User: The target is proteasome assembly chaperone 4 from Torulaspora: MSTRTVSHTVSSPVSSPIELIATLPTDPQSRKIPITVILGFKTVEDEEPMSLASYHYAIPYRDTDQVVSTPLLDTNNDWIRDITRQVATIMCKKFHKPCYVGWSNALGQHTTPDQLFVVKNCIEFINDQLNK

The starting design is an 81-residue minibinder: MSDEELEDFLDRLFSSPEFAEFFAKFRKEALKYLREIFKESKGGKFYSLREIAEALNKFFEIFEDLFDEFEDLLEKELKKS

Here is the predicted structure of the unmutated complex.
Amino acid sequence: MSTRTVSHTVSSPVSSPIELIATLPTDPQSRKIPITVILGFKTVEDEEPMSLASYHYAIPYRDTDQVVSTPLLDTNNDWIRDITRQVATIMCKKFHKPCYVGWSNALGQHTTPDQLFVVKNCIEFINDQLNK
Amino acid sequence: MSDEELEDFLDRLFSSPEFAEFFAKFRKEALKYLREIFKESKGGKFYSLREIAEALNKFFEIFEDLFDEFEDLLEKELKKS
């Protein structure tokens, strides 16, 4: 298998839990196969259909710290747009791999956490997975 | 090449019409594909993050040719320096 899929929950006592599904290259030296991460608030399955609210692509520019990114599916929600972009660009910069990041559901009445907290947790989880 | 020369080159590249055109093309095709995924699967209904992730697991393979075009554009723009 060229990829493997893992899951994680980002939990905080002050916000709704966030579920993370990541698909990673099995070869840590791969430069072509991206890191893909889909995020969303943890929900009760089968109650409400889900979709994709935001999807962002980032790629590293060769052997520099520069990152090129673009939204593929935009959202009017500032929090969702910002978290999707931040996770994509920061992962891409840190891991030097192409990155796709999506956010699945609307905020609804969920309590959102601090964005930096979510980004840090995502990055730490992906780092742990790539170092296996 | 100096750090200043590299930074200036990258600024020029990322501002170029060719680069903008590539990303516009990629965004257009990506949105078309995303629209079809969510239209066809379960009538556009997914009930878990894992289902969404599985639908998108091979997204990058579909755009491999566009990614190759982007690498060619970068090589071409580097030669202009």

Where does it sit?

Advisor: Its three helices and a loop lie against the target's strands and neighbouring loops. All structures and outcomes here are computed predictions, not measurements. Each trial alters the baseline, the best design so far, and only improvements carry forward.

User: The first trial puts asparagine in place of Phe23, histidine in place of Ile52 and alanine in place of Glu75. Phe23 rests on target Val68 and Thr70, Ile52 meets Met50 and Ser51, and Glu75 grazes Arg62. How does recognition change?

Advisor: Predicted recognition worsens greatly, with no reliable binding pose. Making hydrophobic contacts polar is a plausible cause, but no single mutation can be blamed.

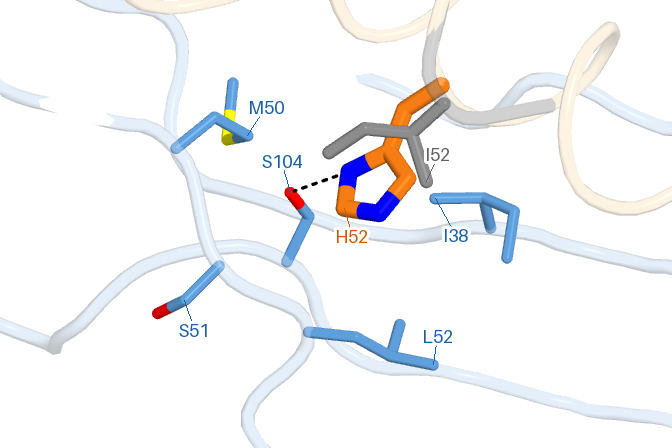
Histidine (orange) in place of Ile52 (gray), with target residues in blue, including Met50, Ser51 and Leu52. Dashes in these pictures mark polar contacts in a single prediction; the text follows the consensus of the predictions, so the two can differ.

User: Leu49 nestles against target Glu19, Ile21, Ile38, Leu39 and Gly40. Where does lysine in its place land relative to the baseline?

Advisor: Far below it, with no convincing predicted complex. Despite the target's Glu19, this largely nonpolar patch probably tolerates a charge poorly.

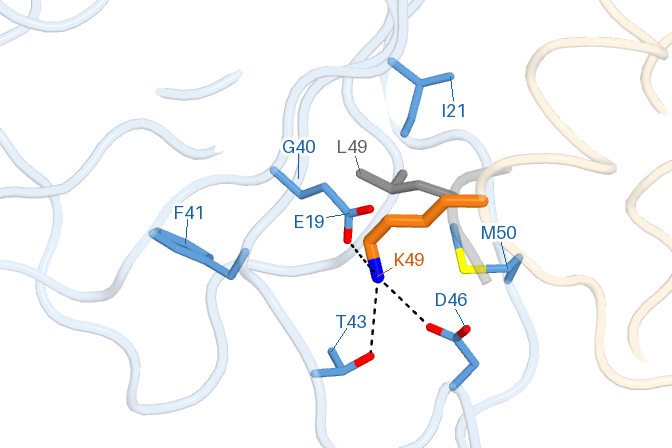
Lysine in place of Leu49, near target Glu19, Ile21 and Gly40.

User: Glu64 lies against target Lys32 and forms a salt bridge with it. Is alanine in its place a gain-of-binding mutation?

Advisor: No, predicted binding falls sharply and the pose becomes uncertain. Alanine may be too short to reach the lysine, though the lost charge and lost packing cannot be separated.

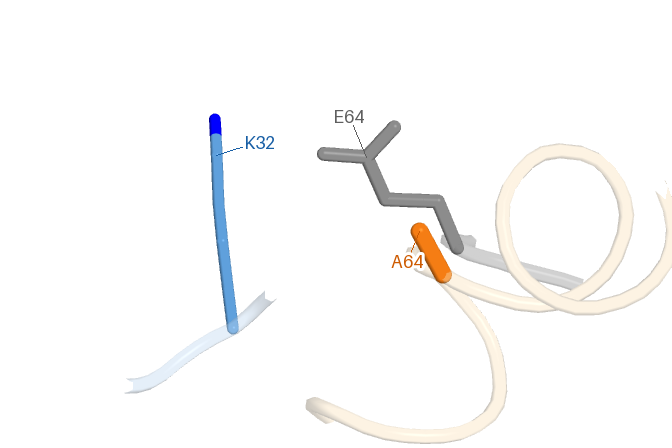
Alanine in place of Glu64, beside target Lys32.

User: Take leucine in place of Phe23, valine in place of Phe59 and aspartate in place of Phe67. On the target, Phe23 covers Val68 and Thr70; Phe59 covers Tyr55, Leu72 and Tyr100; and Phe67 covers Ile59. What happens to recognition?

Advisor: It is predicted to worsen severely, leaving no dependable pose. Removing these rings together probably strips away too much hydrophobic surface, while adding a charge beside an isoleucine.

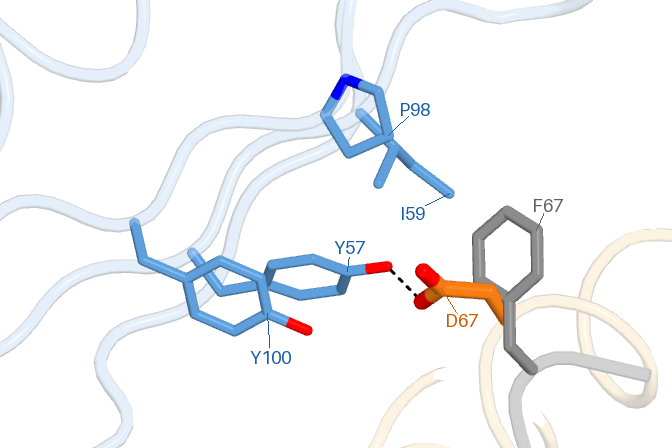
Aspartate in place of Phe67, near target Tyr57, Ile59 and Pro98.

User: What about alanine in place of Leu10, threonine in place of Ser48 and isoleucine in place of Leu56? Leu10 contacts target Tyr61, Ser48 brushes Glu45 and Met50, and Leu56 meets Leu52 and Tyr55. Where does this land?

Advisor: Far below the baseline, with no trustworthy modelled placement. Alanine shortens a contact, and the other replacements branch close to the backbone, which might spoil their fit. Their separate effects are unknown.

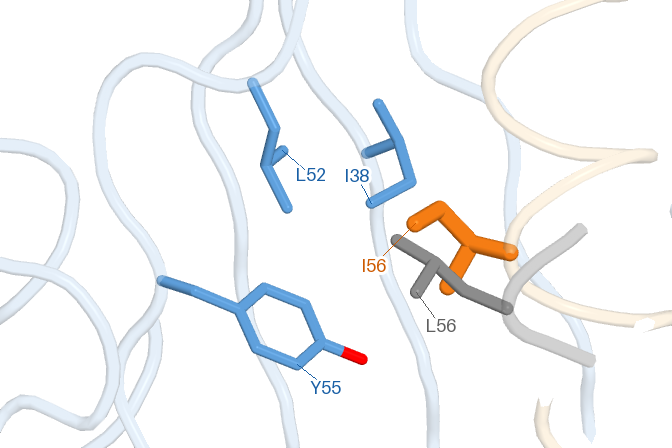
Isoleucine in place of Leu56, near target Ile38, Leu52 and Tyr55.

User: Does valine in place of Phe59 alone, where the ring meets target Tyr55, Leu72 and Tyr100, gain binding?

Advisor: No, it loses predicted binding. Valine keeps both tyrosines but misses Leu72. Elsewhere, binder Ser48 gains target Glu45 and binder Leu49 loses Gly40. Valine seems too small to fill the space.

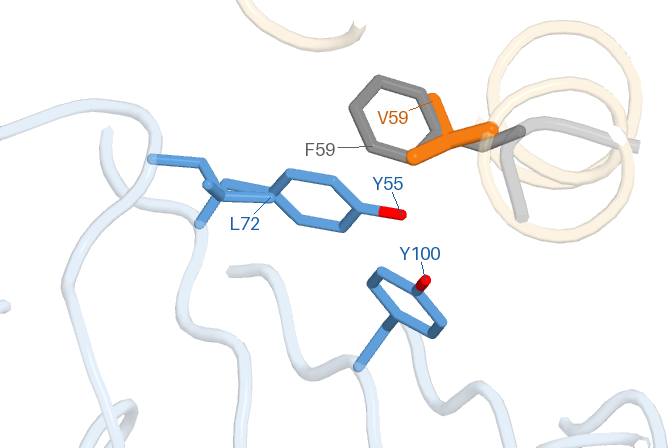
Valine in place of Phe59, among target Tyr55, Leu72 and Tyr100.

User: Tyr47, in the binder's loop, lies along target Asp46, Glu48 and Pro49. How does asparagine in its place alter recognition?

Advisor: Computed recognition worsens greatly, and no clear pose emerges. Aromatic rings stack well on proline, so the small amide probably gives this target loop too little support.

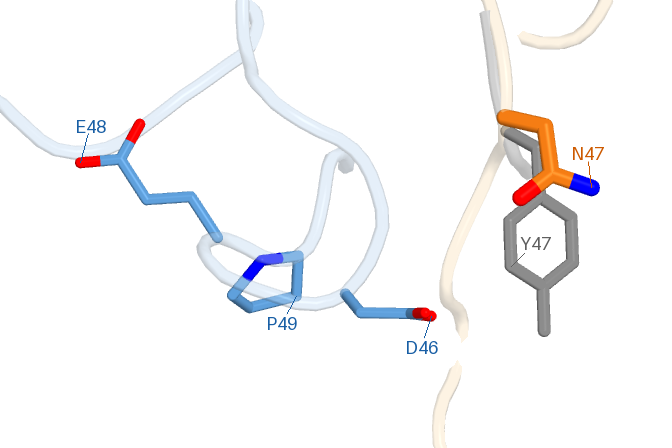
Asparagine in place of Tyr47, beside target Asp46, Glu48 and Pro49.

User: Consider asparagine in place of Phe46, histidine in place of Tyr47 and tryptophan in place of Ser48. Phe46 shares a backbone hydrogen bond with target Met50, Tyr47 lines that same loop, and Ser48 skims it. Where does the variant fall?

Advisor: Far below the baseline in the predictions, without a reliable pose. Together these mutations may distort the binder's loop and disturb its backbone pairing.

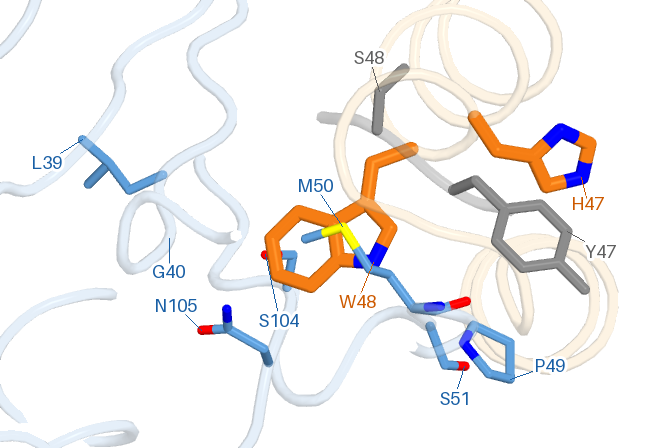
Histidine in place of Tyr47 and tryptophan in place of Ser48, overlaid on the earlier pose near target Pro49, Met50 and Ser51.

User: Leu78, late in the third helix, only grazes target Tyr61 and Arg62. Should tyrosine in its place count as a gain?

Advisor: No, modelled binding drops. Tyrosine merely brushes Tyr61, while binder Leu6 gains target Thr64 and binder Leu49 loses Gly40. These contacts do not clearly explain the loss.

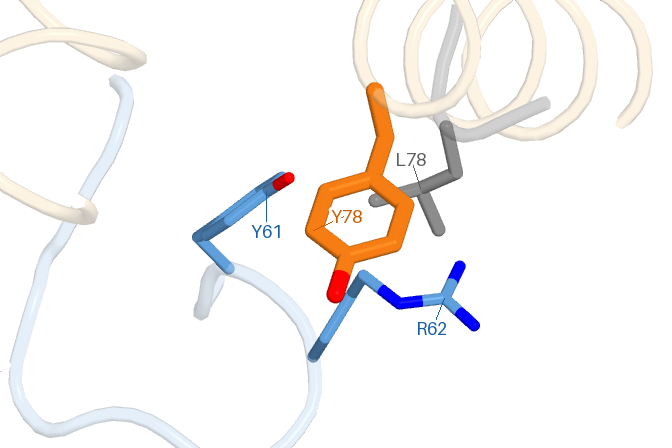
Tyrosine in place of Leu78, near target Tyr61 and Arg62.

User: Leu74 leans on target Tyr61. How does alanine in its place affect recognition?

Advisor: Predicted recognition improves, and Ala74 joins the baseline. It still touches Tyr61, while binder Leu66, Phe67 and Phe70 gain target Tyr57, Pro60 and Tyr61 respectively. Binder Phe38 loses target Ser51. A smaller side chain may let the third helix settle closer.

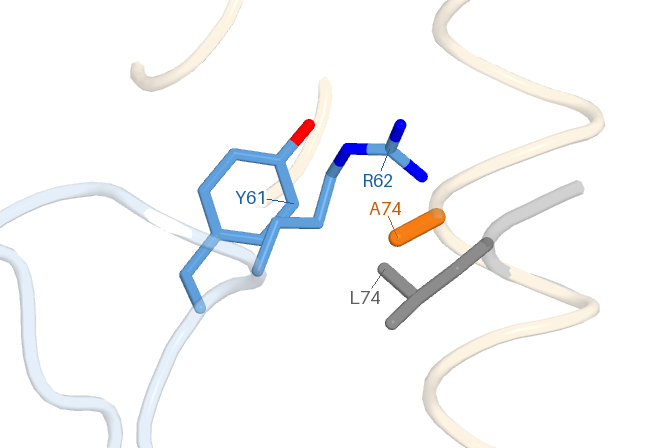
Alanine in place of Leu74, near target Tyr61 and Arg62.

User: Phe59 now sits against target Tyr55 and Tyr100. Where does tryptophan in its place land?

Advisor: Below the baseline, by prediction. It keeps both contacts and adds a hydrogen bond to Tyr100, but binder Leu49, Leu56 and Phe60 lose target Ile21, Leu52 and Ile33 respectively. Despite some new contacts elsewhere, the larger ring may push its neighbours out of position.

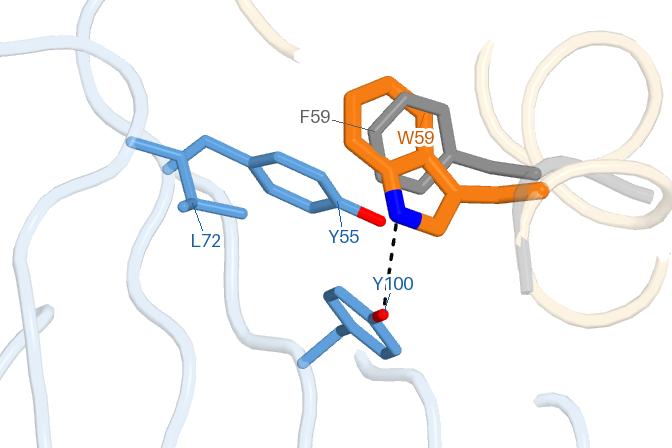
Tryptophan in place of Phe59, among target Tyr55, Leu72 and Tyr100.

User: In the second helix, Ala30 touches target Leu72, Leu34 touches Tyr55 and Leu72, and Phe38 touches Leu52. Does glycine in place of Ala30, with tryptophan in place of both Leu34 and Phe38, gain binding?

Advisor: No, expected binding falls steeply and the placement is unresolved. Glycine may loosen the helix and the tryptophans may crowd the interface, but neither effect is isolated.

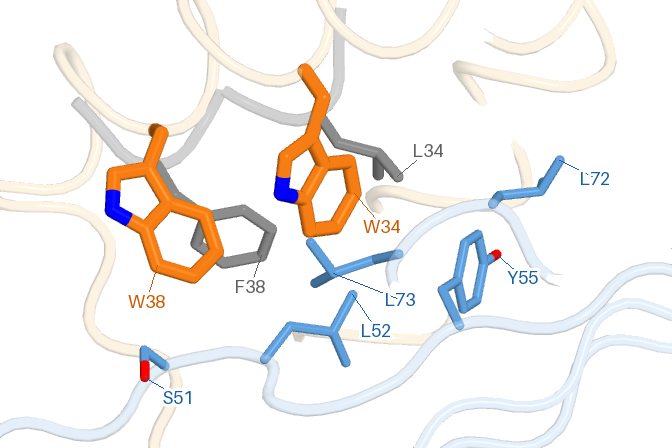
Tryptophan in place of Leu34 and Phe38, overlaid on the earlier pose near target Leu52, Tyr55 and Leu72.

User: Next come lysine in place of Tyr47, tyrosine in place of Phe67 and isoleucine in place of Leu78. Tyr47 lines target Asp46, Glu48 and Pro49; Phe67 meets Ile59, Pro60 and Pro98; and Leu78 grazes Arg62. How does recognition respond?

Advisor: It worsens in the model. Lys47 only skims target Met50, Tyr67 keeps the same partners, and Ile78 brushes target Tyr61 and Arg62. Lost loop packing is a likely contributor, consistent with the asparagine trial at position 47.

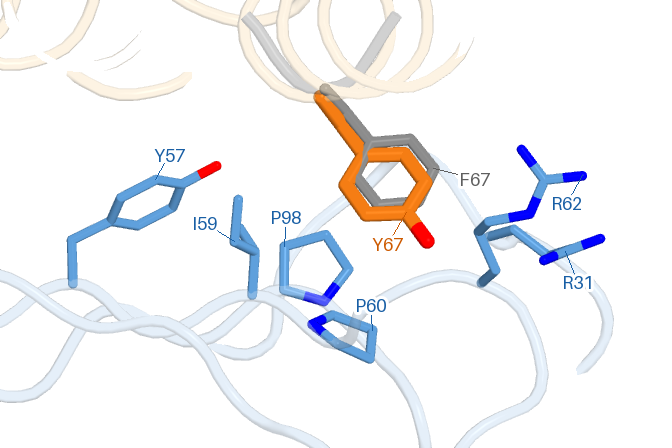
Tyrosine in place of Phe67, near target Ile59, Pro60 and Pro98.

User: Ala74 contacts target Tyr61. Where does phenylalanine in its place stand against the baseline?

Advisor: It is predicted to fall below it. The ring reaches target Tyr61 and Arg62, but binder Leu66, Phe67 and Phe70 lose target Tyr57, Pro60 and Val68 respectively. As with leucine, bulk here seems to prop the helix away.

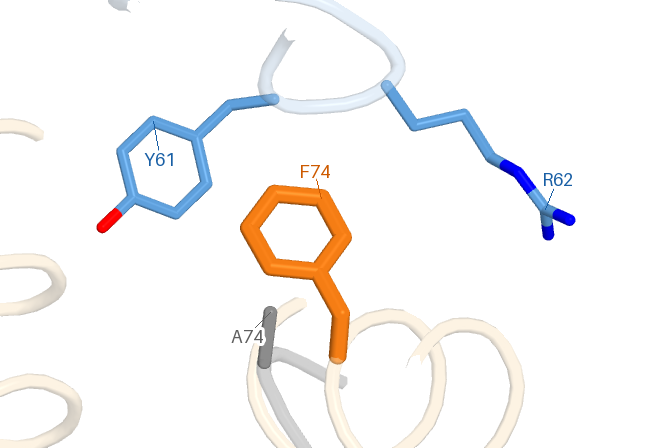
Phenylalanine in place of Ala74, near target Tyr61 and Arg62.

User: Glu71 hardly reaches target Arg31. Is histidine in its place a gain-of-binding mutation?

Advisor: Yes, it gains predicted binding and joins Ala74 in the baseline. His71 hydrogen-bonds to the backbone of target Pro60 and Arg62 and rests against Tyr61 and Arg62. A ring that both packs and hydrogen-bonds probably suits this loop.

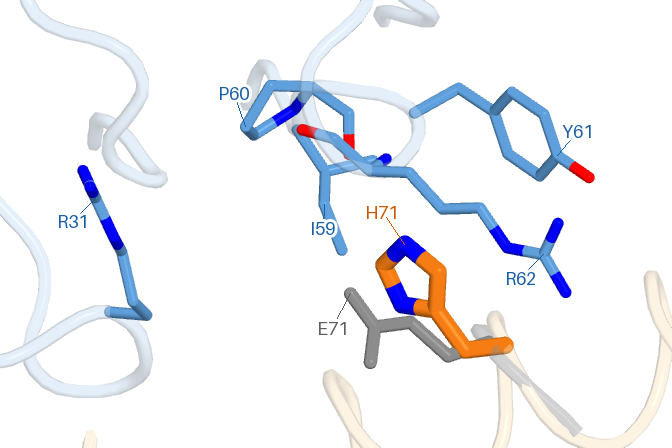
Histidine in place of Glu71, near target Arg31, Pro60, Tyr61 and Arg62.

User: Take lysine in place of Leu6, arginine in place of Glu7 and leucine in place of Glu64. Leu6 touches target Tyr61 and Thr64, while neither glutamate has a steady target partner in this baseline. How does recognition change?

Advisor: Predicted recognition improves, so all three are kept. Lys6 makes no lasting contact, Arg7 grazes target Gln66, and Leu64 lies against target Lys32. Binder Asp11 gains a hydrogen bond to Gln66, and binder Phe14 gains Tyr61 and Gln66, though some other contacts lapse. Leucine may offer reach that alanine lacks at position 64, but the credit cannot be divided.

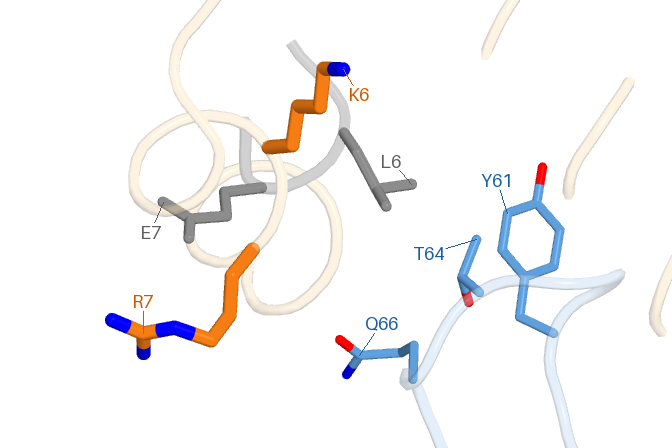
Lysine in place of Leu6 and arginine in place of Glu7, near target Tyr61, Thr64 and Gln66.

User: Which design is best overall, and what does this target want?

Advisor: The best design is: MSDEEKRDFLDRLFSSPEFAEFFAKFRKEALKYLREIFKESKGGKFYSLREIAEALNKFFEIFLDLFDEFHDLAEKELKKS

It carries Lys6, Arg7, Leu64, His71 and Ala74, and is predicted to bind far better than the start, with a confidently modelled interface.

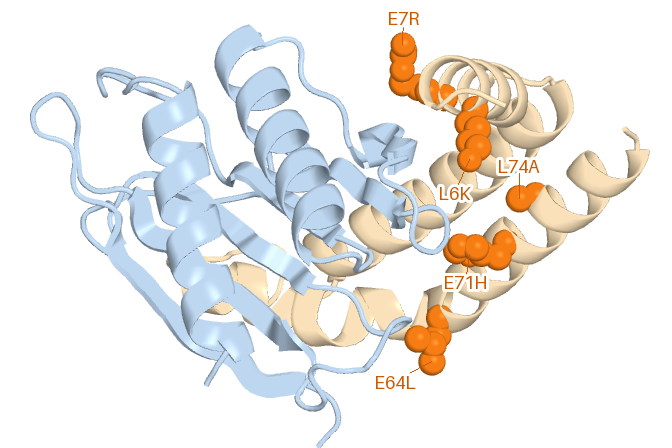
The final complex, with the target pale blue, the binder pale orange and the mutated side chains as orange spheres.

The predictions favor a hydrophobic core, with binder Leu49 against target Ile21 and Ile38, and Phe59 against target Tyr55 and Tyr100. Binder Phe23, Leu34, Phe38, Ile52, Leu56 and Phe67 extend that surface, though their mutations come only in groups. The binder's loop appears to need tyrosine's ring at 47, beside the backbone pairing with target Met50. Around target Tyr61, the preference is for histidine at 71 and a small residue at 74, while position 64 seems to want enough length to reach target Lys32.

The predictions argue against lysine at 49, a smaller or larger replacement for phenylalanine at 59, and added bulk that wins a local contact at the expense of neighbouring packing.